# Tuning an antibody Fv against a tail assembly chaperone

The target is the tail assembly chaperone of Gemmobacter caeni, or possibly one domain of it.

Target sequence: MRKISDLPFVKTNGKELHIWAPEVTGDYQKDCATGNAYAADLVKFMEETGNPTVFAHIVKAMPAKTGAVEIGFLTAIAMKAVGLRYPAA

Starting Fv, numbered sequentially along each chain: VH: EVQLVESGGGLVKPGGSLKLSCTASGFTFSSYNMSWVRQTPEKRLEWVAFINYKGEYKYYPDTVKGRFTISRDNAENTLYLQMSSLKSEDTAIYYCARLYQSYFDYWGLGTTLTVSS VL: DIQMTQSPSSLSASLGGRVTITCKASQDVYKDVAWYQHKPGKGPRLLIHYASILAPGIPSRFSGSGSGRDYSFSISNLEPEDVATYYCLQTFDPQSFGAGTKLELK

A model of the two together, with the target as the first chain:
């Protein structure tokens, strides 16, 4: 079973865990895509572990002013929740 | 009212097998992840199996992996635990537990397994 | 794996008194701590979740607090029905239980 520290946006410093530490480039398209990828990984993590409360912890840890990574992440999860899918390439 | 009723416990010799059942009522069973949790004679609580709401993902601690199999029948509102290669340390009261968010919000009354020569 | 160190292992207190049970996690569990009451012949009963939120129907004489790694659970105005074993559970990553605290009345 995967642990929270196995998620790509989680950083660990000793026993301190930073649950939302995304890579940010400043390029809107790249950062949105990063957010989408993080969301897909989190959805799989929640399905595998049965731990949906990790999502609430992540949202609480996000900065007050959200950037493209946060927008891409939250939008992708909202799309999954309403059953919308991006068209296949 | 949420109800979980375990059955199938008993006395089994080491190396034997037994299948536990848990019948659910009072809620939409197919919408909930479920677990089996046991209480040892030392009064410790130990998680022993997890199954997601569709039965797609199943997880076990190393102490029972390969010997225990959790399953569910959503049409019959029933959760199962198939146990094989039983050991004396498997002696416990086994509880069926419903997961809500990340915690167990409802538990059954338990069914007792005794593994003894 | 996250270890939950629960203390004391047992305690005895007078009717109408107050008791406090603690659980220390081996790492931050972000308040994902639940407290359960267990009586023989019954299933465990959820008292508190998210460190301090009372479950539906639980009297306010039960309380919980804590953050980070340090969590406390208290019962005030002890009643005879409070004789039980109490367990903490962390649900942050993955689940693990404290060893339990047996409460008896003097």

All structures and effects below are computed predictions, and none has been tested experimentally.

## Round 1

Heavy-chain Phe50→Tyr + light-chain Tyr30→Arg is predicted to be beneficial and becomes the template. The starting Fv has no reliable pose, but this variant settles into one. In CDR-H2, Tyr50 packs against target Met1, Thr49 and Gly50 and hydrogen-bonds to the backbone of Glu47 and Gly50, which Phe's side chain cannot do. In CDR-L1, Arg30 bonds to the target's Leu17 backbone and rests on His57. Either mutation could be responsible.

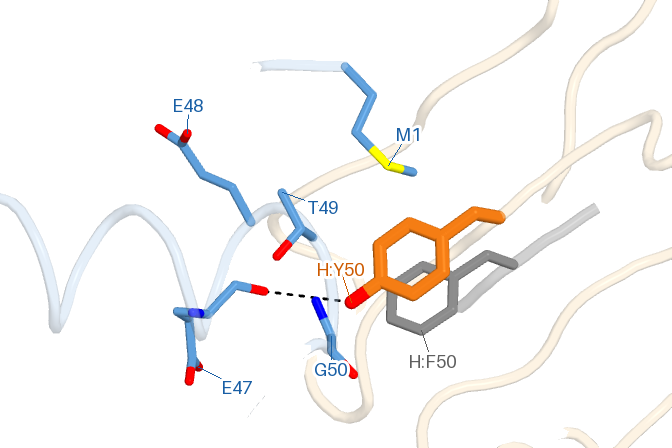
Heavy-chain Phe50→Tyr near target Met1 and Glu47 to Gly50, with the old side chain gray, the new one orange and the target blue. The close-ups each come from a single predicted structure, whose polar contacts are dashed; only those that persist from model to model count as bonds in the text.

## Round 2

Light-chain Gln27→Thr + Asp32→Leu is expected to reduce affinity sharply, so the template stays. The variant cannot be placed with confidence. Gln27 has no stable target contact, whereas Asp32 packs against and hydrogen-bonds to target His57. Leucine cannot make that bond, so it is the likelier culprit.

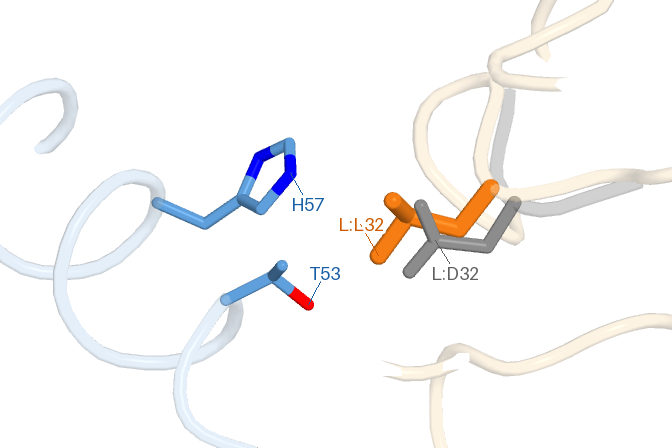
Light-chain Asp32→Leu beside target Thr53 and His57.

## Round 3

Heavy-chain Asn52→Gln + Tyr53→Arg is predicted to bind better and is carried forward. Gln52 keeps the hydrogen bond to target Glu47, and Arg53, like the tyrosine, only grazes that residue. Heavy-chain Tyr50 moves its bond from the target's Glu47 backbone to Glu48 and stops packing on Gly50, while heavy-chain Gln101 gains target Pro52 and Trp47 loses target Met1. A positive charge near the glutamates may help, but the contacts offer no clear explanation.

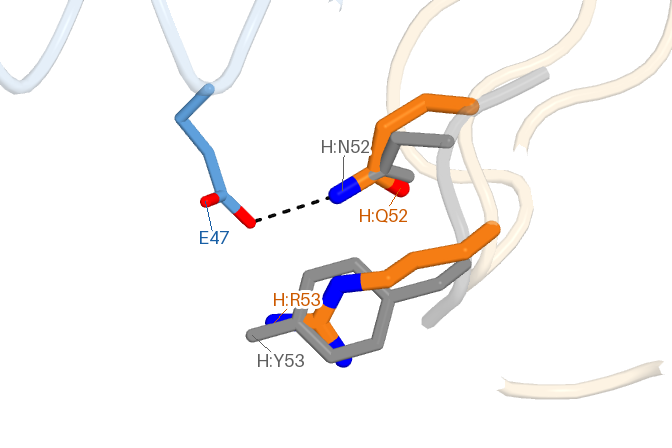
Heavy-chain Asn52→Gln + Tyr53→Arg with target Glu47.

## Round 4

Heavy-chain Glu56→Tyr + light-chain Asp93→Phe is predicted to be strongly deleterious and is dropped. No dependable pose remains. Removing Glu56 should relieve repulsion from target Glu47, so suspicion falls on CDR-L3. There Asp93 lies against target Lys3 and Ile4 and bonds to the Ile4 backbone, a polar setting that probably suits an aromatic ring poorly.

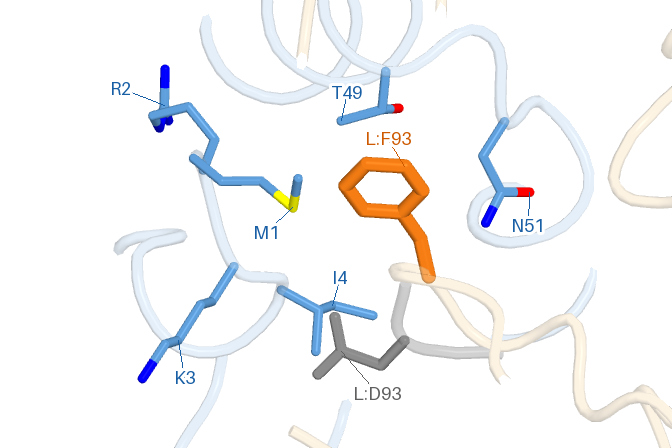
Light-chain Asp93→Phe among target Met1 to Ile4, Thr49 and Asn51.

## Round 5

Heavy-chain Tyr50→Phe + light-chain Tyr50→Phe is predicted to diminish binding, leaving the template unchanged. The heavy-chain ring still packs against target Met1 and Thr49, but without its hydroxyl it loses the bond to the Glu48 backbone. The light-chain residue, in CDR-L2, gives up only a glancing contact with target Lys60, so the heavy-chain hydroxyl probably matters more.

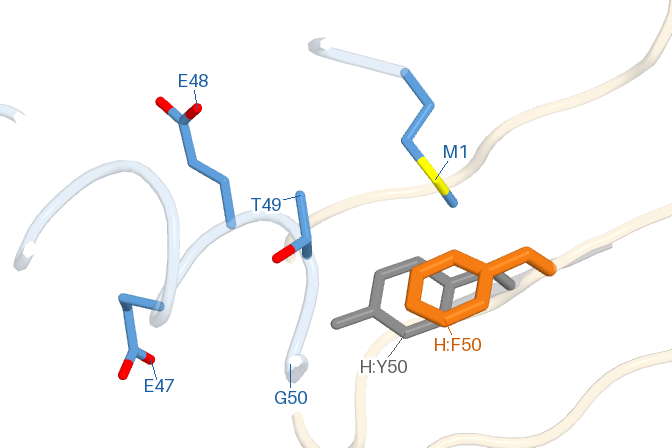
Heavy-chain Tyr50→Phe with target Met1 and Glu47 to Gly50.

## Round 6

Heavy-chain Tyr50→Val + Arg53→Gly is predicted to bind far worse and is discarded. The pose becomes uncertain. Valine lacks both the ring that covers target Met1 and Thr49 and the hydroxyl that reaches the Glu48 backbone. Arg53 makes little contact, but glycine removes its charge and may loosen CDR-H2.

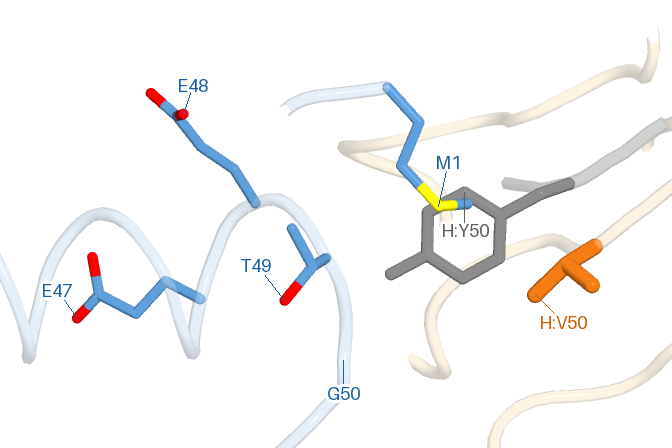
Heavy-chain Tyr50→Val with target Met1 and Glu47 to Gly50.

## Round 7

Light-chain Arg30→Leu + Asp93→Glu is expected to reduce affinity, and the template stands. Leu30 still touches target His57 but cannot bond to the Leu17 backbone. Glu93 preserves the aspartate's contacts, yet light-chain Asp1 loses its salt bridge to target Lys3, and light-chain Arg69 approaches the like-charged target Lys15. The cost may be spread over these polar changes.

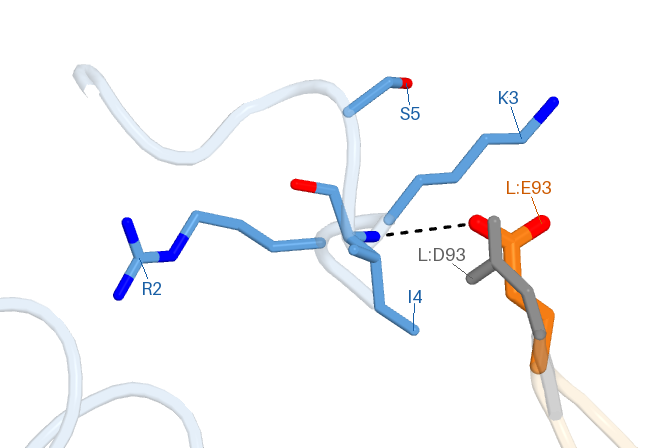
Light-chain Asp93→Glu beside target Arg2 to Ser5.

## Round 8

For light-chain Arg30→Tyr + Asp93→Gln, the predicted effect is strongly deleterious, and neither is kept. Tyr30, the starting residue, retains the target's Leu17 backbone and His57 and adds Ile19. Gln93, however, abandons target Lys3 and Ile4 for Met1. Since glutamate holds those contacts and the similarly sized glutamine does not, negative charge probably helps seat this position.

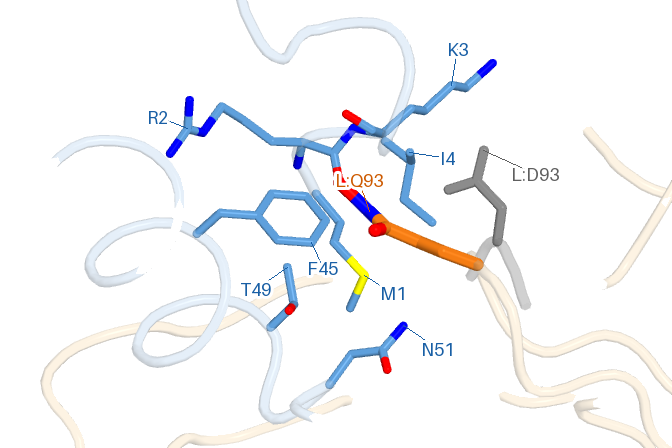
Light-chain Asp93→Gln among target Met1 to Ile4, Phe45, Thr49 and Asn51.

## Round 9

Heavy-chain Tyr50→Phe + light-chain Gln95→Tyr is predicted to diminish binding greatly and is set aside. Phe50 packs against target Met1, Thr49 and Gly50 but again lacks the backbone bond. Tyr95 merely brushes target Met1 and Thr49, where Gln95 has no lasting contact. The drop exceeds that of round 5, suggesting an added cost of bulk in CDR-L3, though the contacts do not show why.

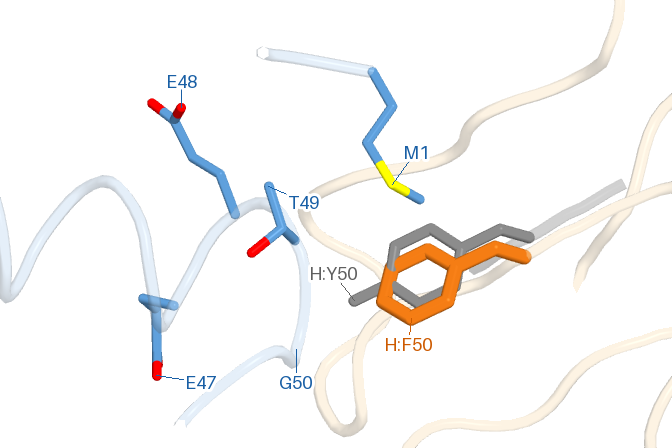
Heavy-chain Tyr50→Phe with target Met1 and Glu47 to Gly50.

## Round 10

Heavy-chain Tyr50→Val + light-chain Asp32→Glu is predicted to bind worse, so the template holds. Val50 keeps only target Met1, and heavy-chain Tyr59 takes over the bond to the target's Glu48 backbone. Glu32 retains target His57 and adds a hydrogen bond to Thr53. The pose survives, unlike in round 6, so valine alone need not abolish it, though the missing tyrosine is the likely cost.

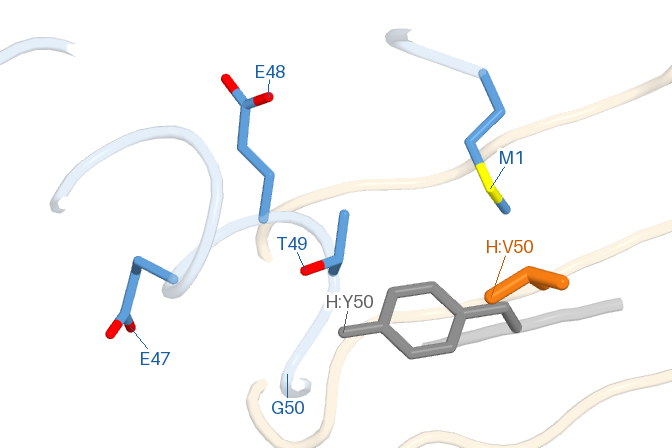
Heavy-chain Tyr50→Val with target Met1 and Glu47 to Gly50.

## Round 11

Heavy-chain Tyr59→Ser + light-chain Pro94→Val is expected to enhance affinity and becomes the new template. Ser59 keeps contact with target Met1 and bonds to the Glu48 backbone, while heavy-chain Tyr50 switches back to the target's Glu47 backbone and packs against Glu48. Val94 packs against target Met1 and Lys3, where proline only skims Met1. Heavy-chain Trp47 regains target Met1, although Gln101 loses target Pro52. Together the mutations seem to fit the target's N-terminus more snugly.

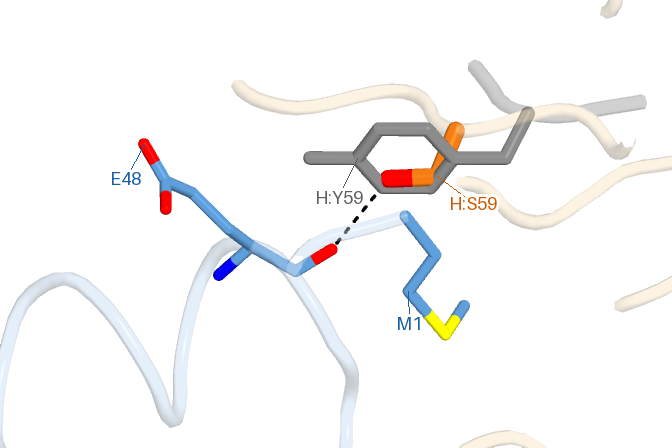
Heavy-chain Tyr59→Ser with target Met1 and Glu48.

## Round 12

Heavy-chain Ser59→Asn + light-chain Asp93→Tyr is predicted to bind much worse and is not retained. Asn59 reproduces the serine's contacts, but Tyr93 trades target Lys3 and the Ile4 backbone bond for packing on Ile4 and Leu17. Light-chain Asp1 and Val94 also release target Lys3, and heavy-chain Tyr50 releases target Met1. New contacts with target Asn51 and Thr53 apparently cannot offset this looser hold on the N-terminus.

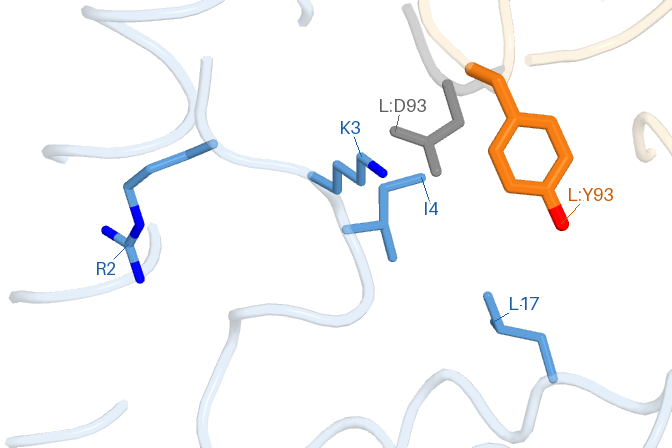
Light-chain Asp93→Tyr with target Arg2, Lys3, Ile4 and Leu17.

## Round 13

A large loss of affinity is expected from heavy-chain Tyr57→Asn + light-chain Asp93→Lys, and the template remains. The variant has no trustworthy pose. Tyr57 lies across target Lys44, Glu47 and Glu48, a helical surface that asparagine is probably too small to cover. Lys93 reverses the charge next to target Lys3. Either could do the damage.

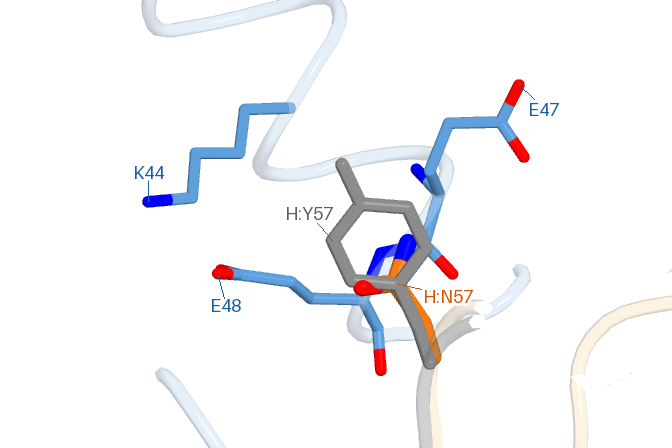
Heavy-chain Tyr57→Asn, overlaid on the template's pose, with target Lys44, Glu47 and Glu48.

## Round 14

Heavy-chain Arg53→His + light-chain Val94→Phe is predicted to be deleterious and is dropped. His53 loses the faint contact with target Glu47, and Phe94 packs against target Arg2 and Lys3 in place of Met1 and Lys3. Heavy-chain Tyr50 and Ser59 also lose target Met1, suggesting that the ring dislodges it, although light-chain Thr91 gains a backbone bond to target Asn51.

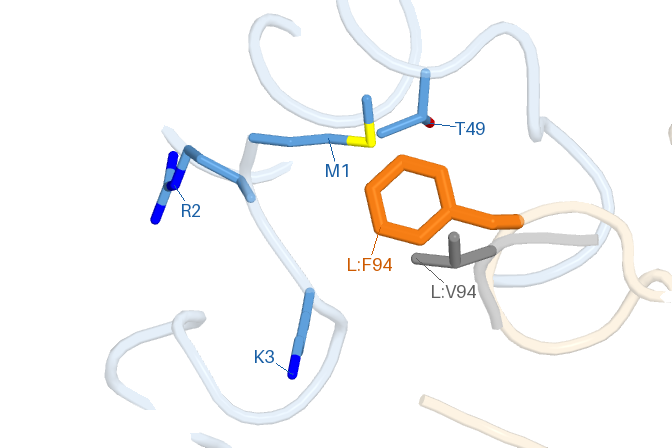
Light-chain Val94→Phe with target Met1, Arg2, Lys3 and Thr49.

## Round 15

Heavy-chain Tyr50→Asn + Ser59→Arg is expected to reduce affinity severely and is not adopted. Asn50 hardly reaches target Thr49, forfeiting the tyrosine's broad packing and backbone bonds, so polarity without reach seems insufficient. Arg59 spreads over target Met1, Glu48 and Thr49 but bonds to the backbone of Arg2 instead of Glu48. Light-chain Val94 loses target Lys3.

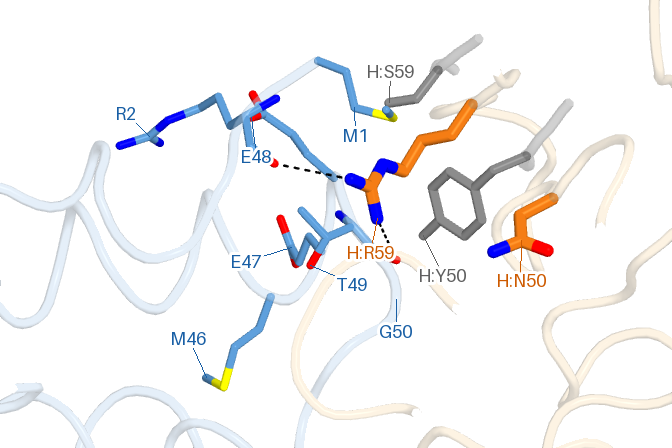
Heavy-chain Tyr50→Asn + Ser59→Arg with target Met1, Arg2 and Met46 to Gly50.

## Round 16

Heavy-chain Tyr50→Phe + Ser59→Tyr, which restores both starting residues, is predicted to bind far worse, and the template stays. Phe50 keeps target Thr49 and Gly50 but loses Met1, Glu48 and the backbone bonds. Tyr59 touches target Met1 and still bonds to the Glu48 backbone, while light-chain Val94 loses target Lys3. The missing hydroxyl and the added bulk probably both contribute.

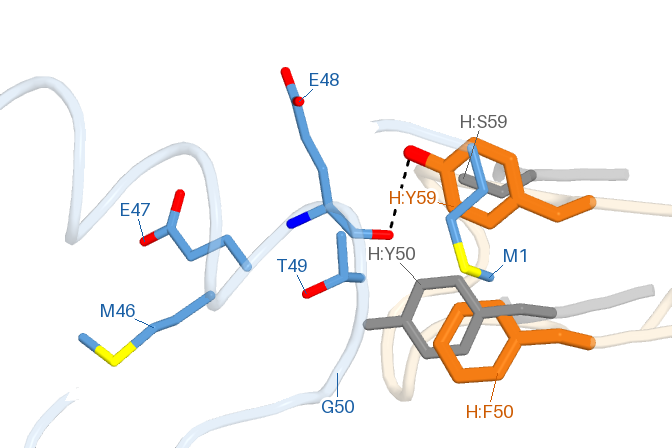
Heavy-chain Tyr50→Phe + Ser59→Tyr with target Met1 and Met46 to Gly50.

## Round 17

Heavy-chain Ser59→Asn + light-chain Asp32→Asn is predicted to diminish binding and is not kept. Asn59 matches the serine's contacts, but heavy-chain Tyr50 loses target Met1, as in round 12, hinting at crowding. Asn32 still hydrogen-bonds to target His57 but gives up its packing there and its charge.

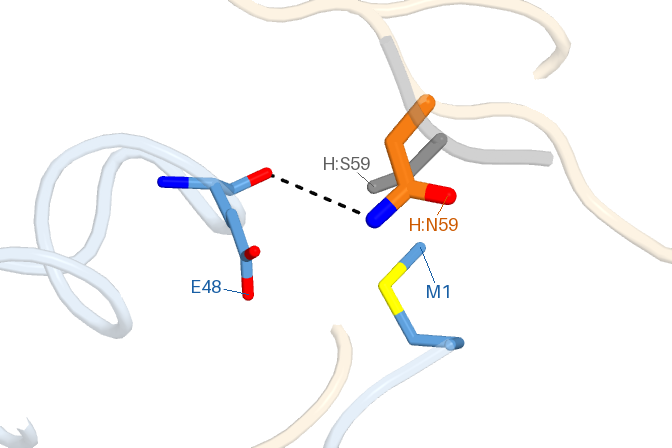
Heavy-chain Ser59→Asn with target Met1 and Glu48.

## The final design

The best design is the round 11 template, which is predicted to bind far better than the start, with moderate confidence in its interface. It carries heavy-chain Phe50→Tyr + Asn52→Gln + Tyr53→Arg + Tyr59→Ser and light-chain Tyr30→Arg + Pro94→Val.

Final sequence: VH: EVQLVESGGGLVKPGGSLKLSCTASGFTFSSYNMSWVRQTPEKRLEWVAYIQRKGEYKSYPDTVKGRFTISRDNAENTLYLQMSSLKSEDTAIYYCARLYQSYFDYWGLGTTLTVSS VL: DIQMTQSPSSLSASLGGRVTITCKASQDVRKDVAWYQHKPGKGPRLLIHYASILAPGIPSRFSGSGSGRDYSFSISNLEPEDVATYYCLQTFDVQSFGAGTKLELK

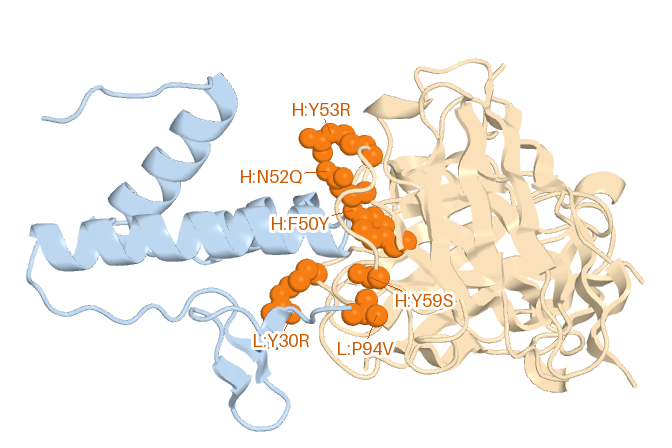
The final complex, with the target pale blue, the binder pale orange and side chains that differ from the start as orange spheres.

## What this target wants

Mutations come in pairs throughout, so preferences at single positions are inferences.

Along the target's helix end, from Lys44 to Gly50, the predictions favor heavy-chain Tyr50, whose ring packs while its hydroxyl reaches the backbone. It is supported by a broad aromatic at heavy-chain 57, a hydrogen-bond donor at 52 and a small polar residue at 59.

At the target's N-terminus, they favor enclosing Met1 with heavy-chain Trp47, Tyr50 and Ser59 and a compact hydrophobe at light-chain 94. Light-chain Asp93 and Asp1 supply negative charge near target Lys3. Further along, light-chain Phe92 covers target Ile4, Ile19 and His57, an acid at light-chain 32 suits His57, and Arg30 reaches the target's Leu17 backbone.

The predictions argue against removing the hydroxyl or ring of heavy-chain Tyr50, neutralizing light-chain 32, placing neutral or positive residues at light-chain 93, and crowding target Met1 with large side chains.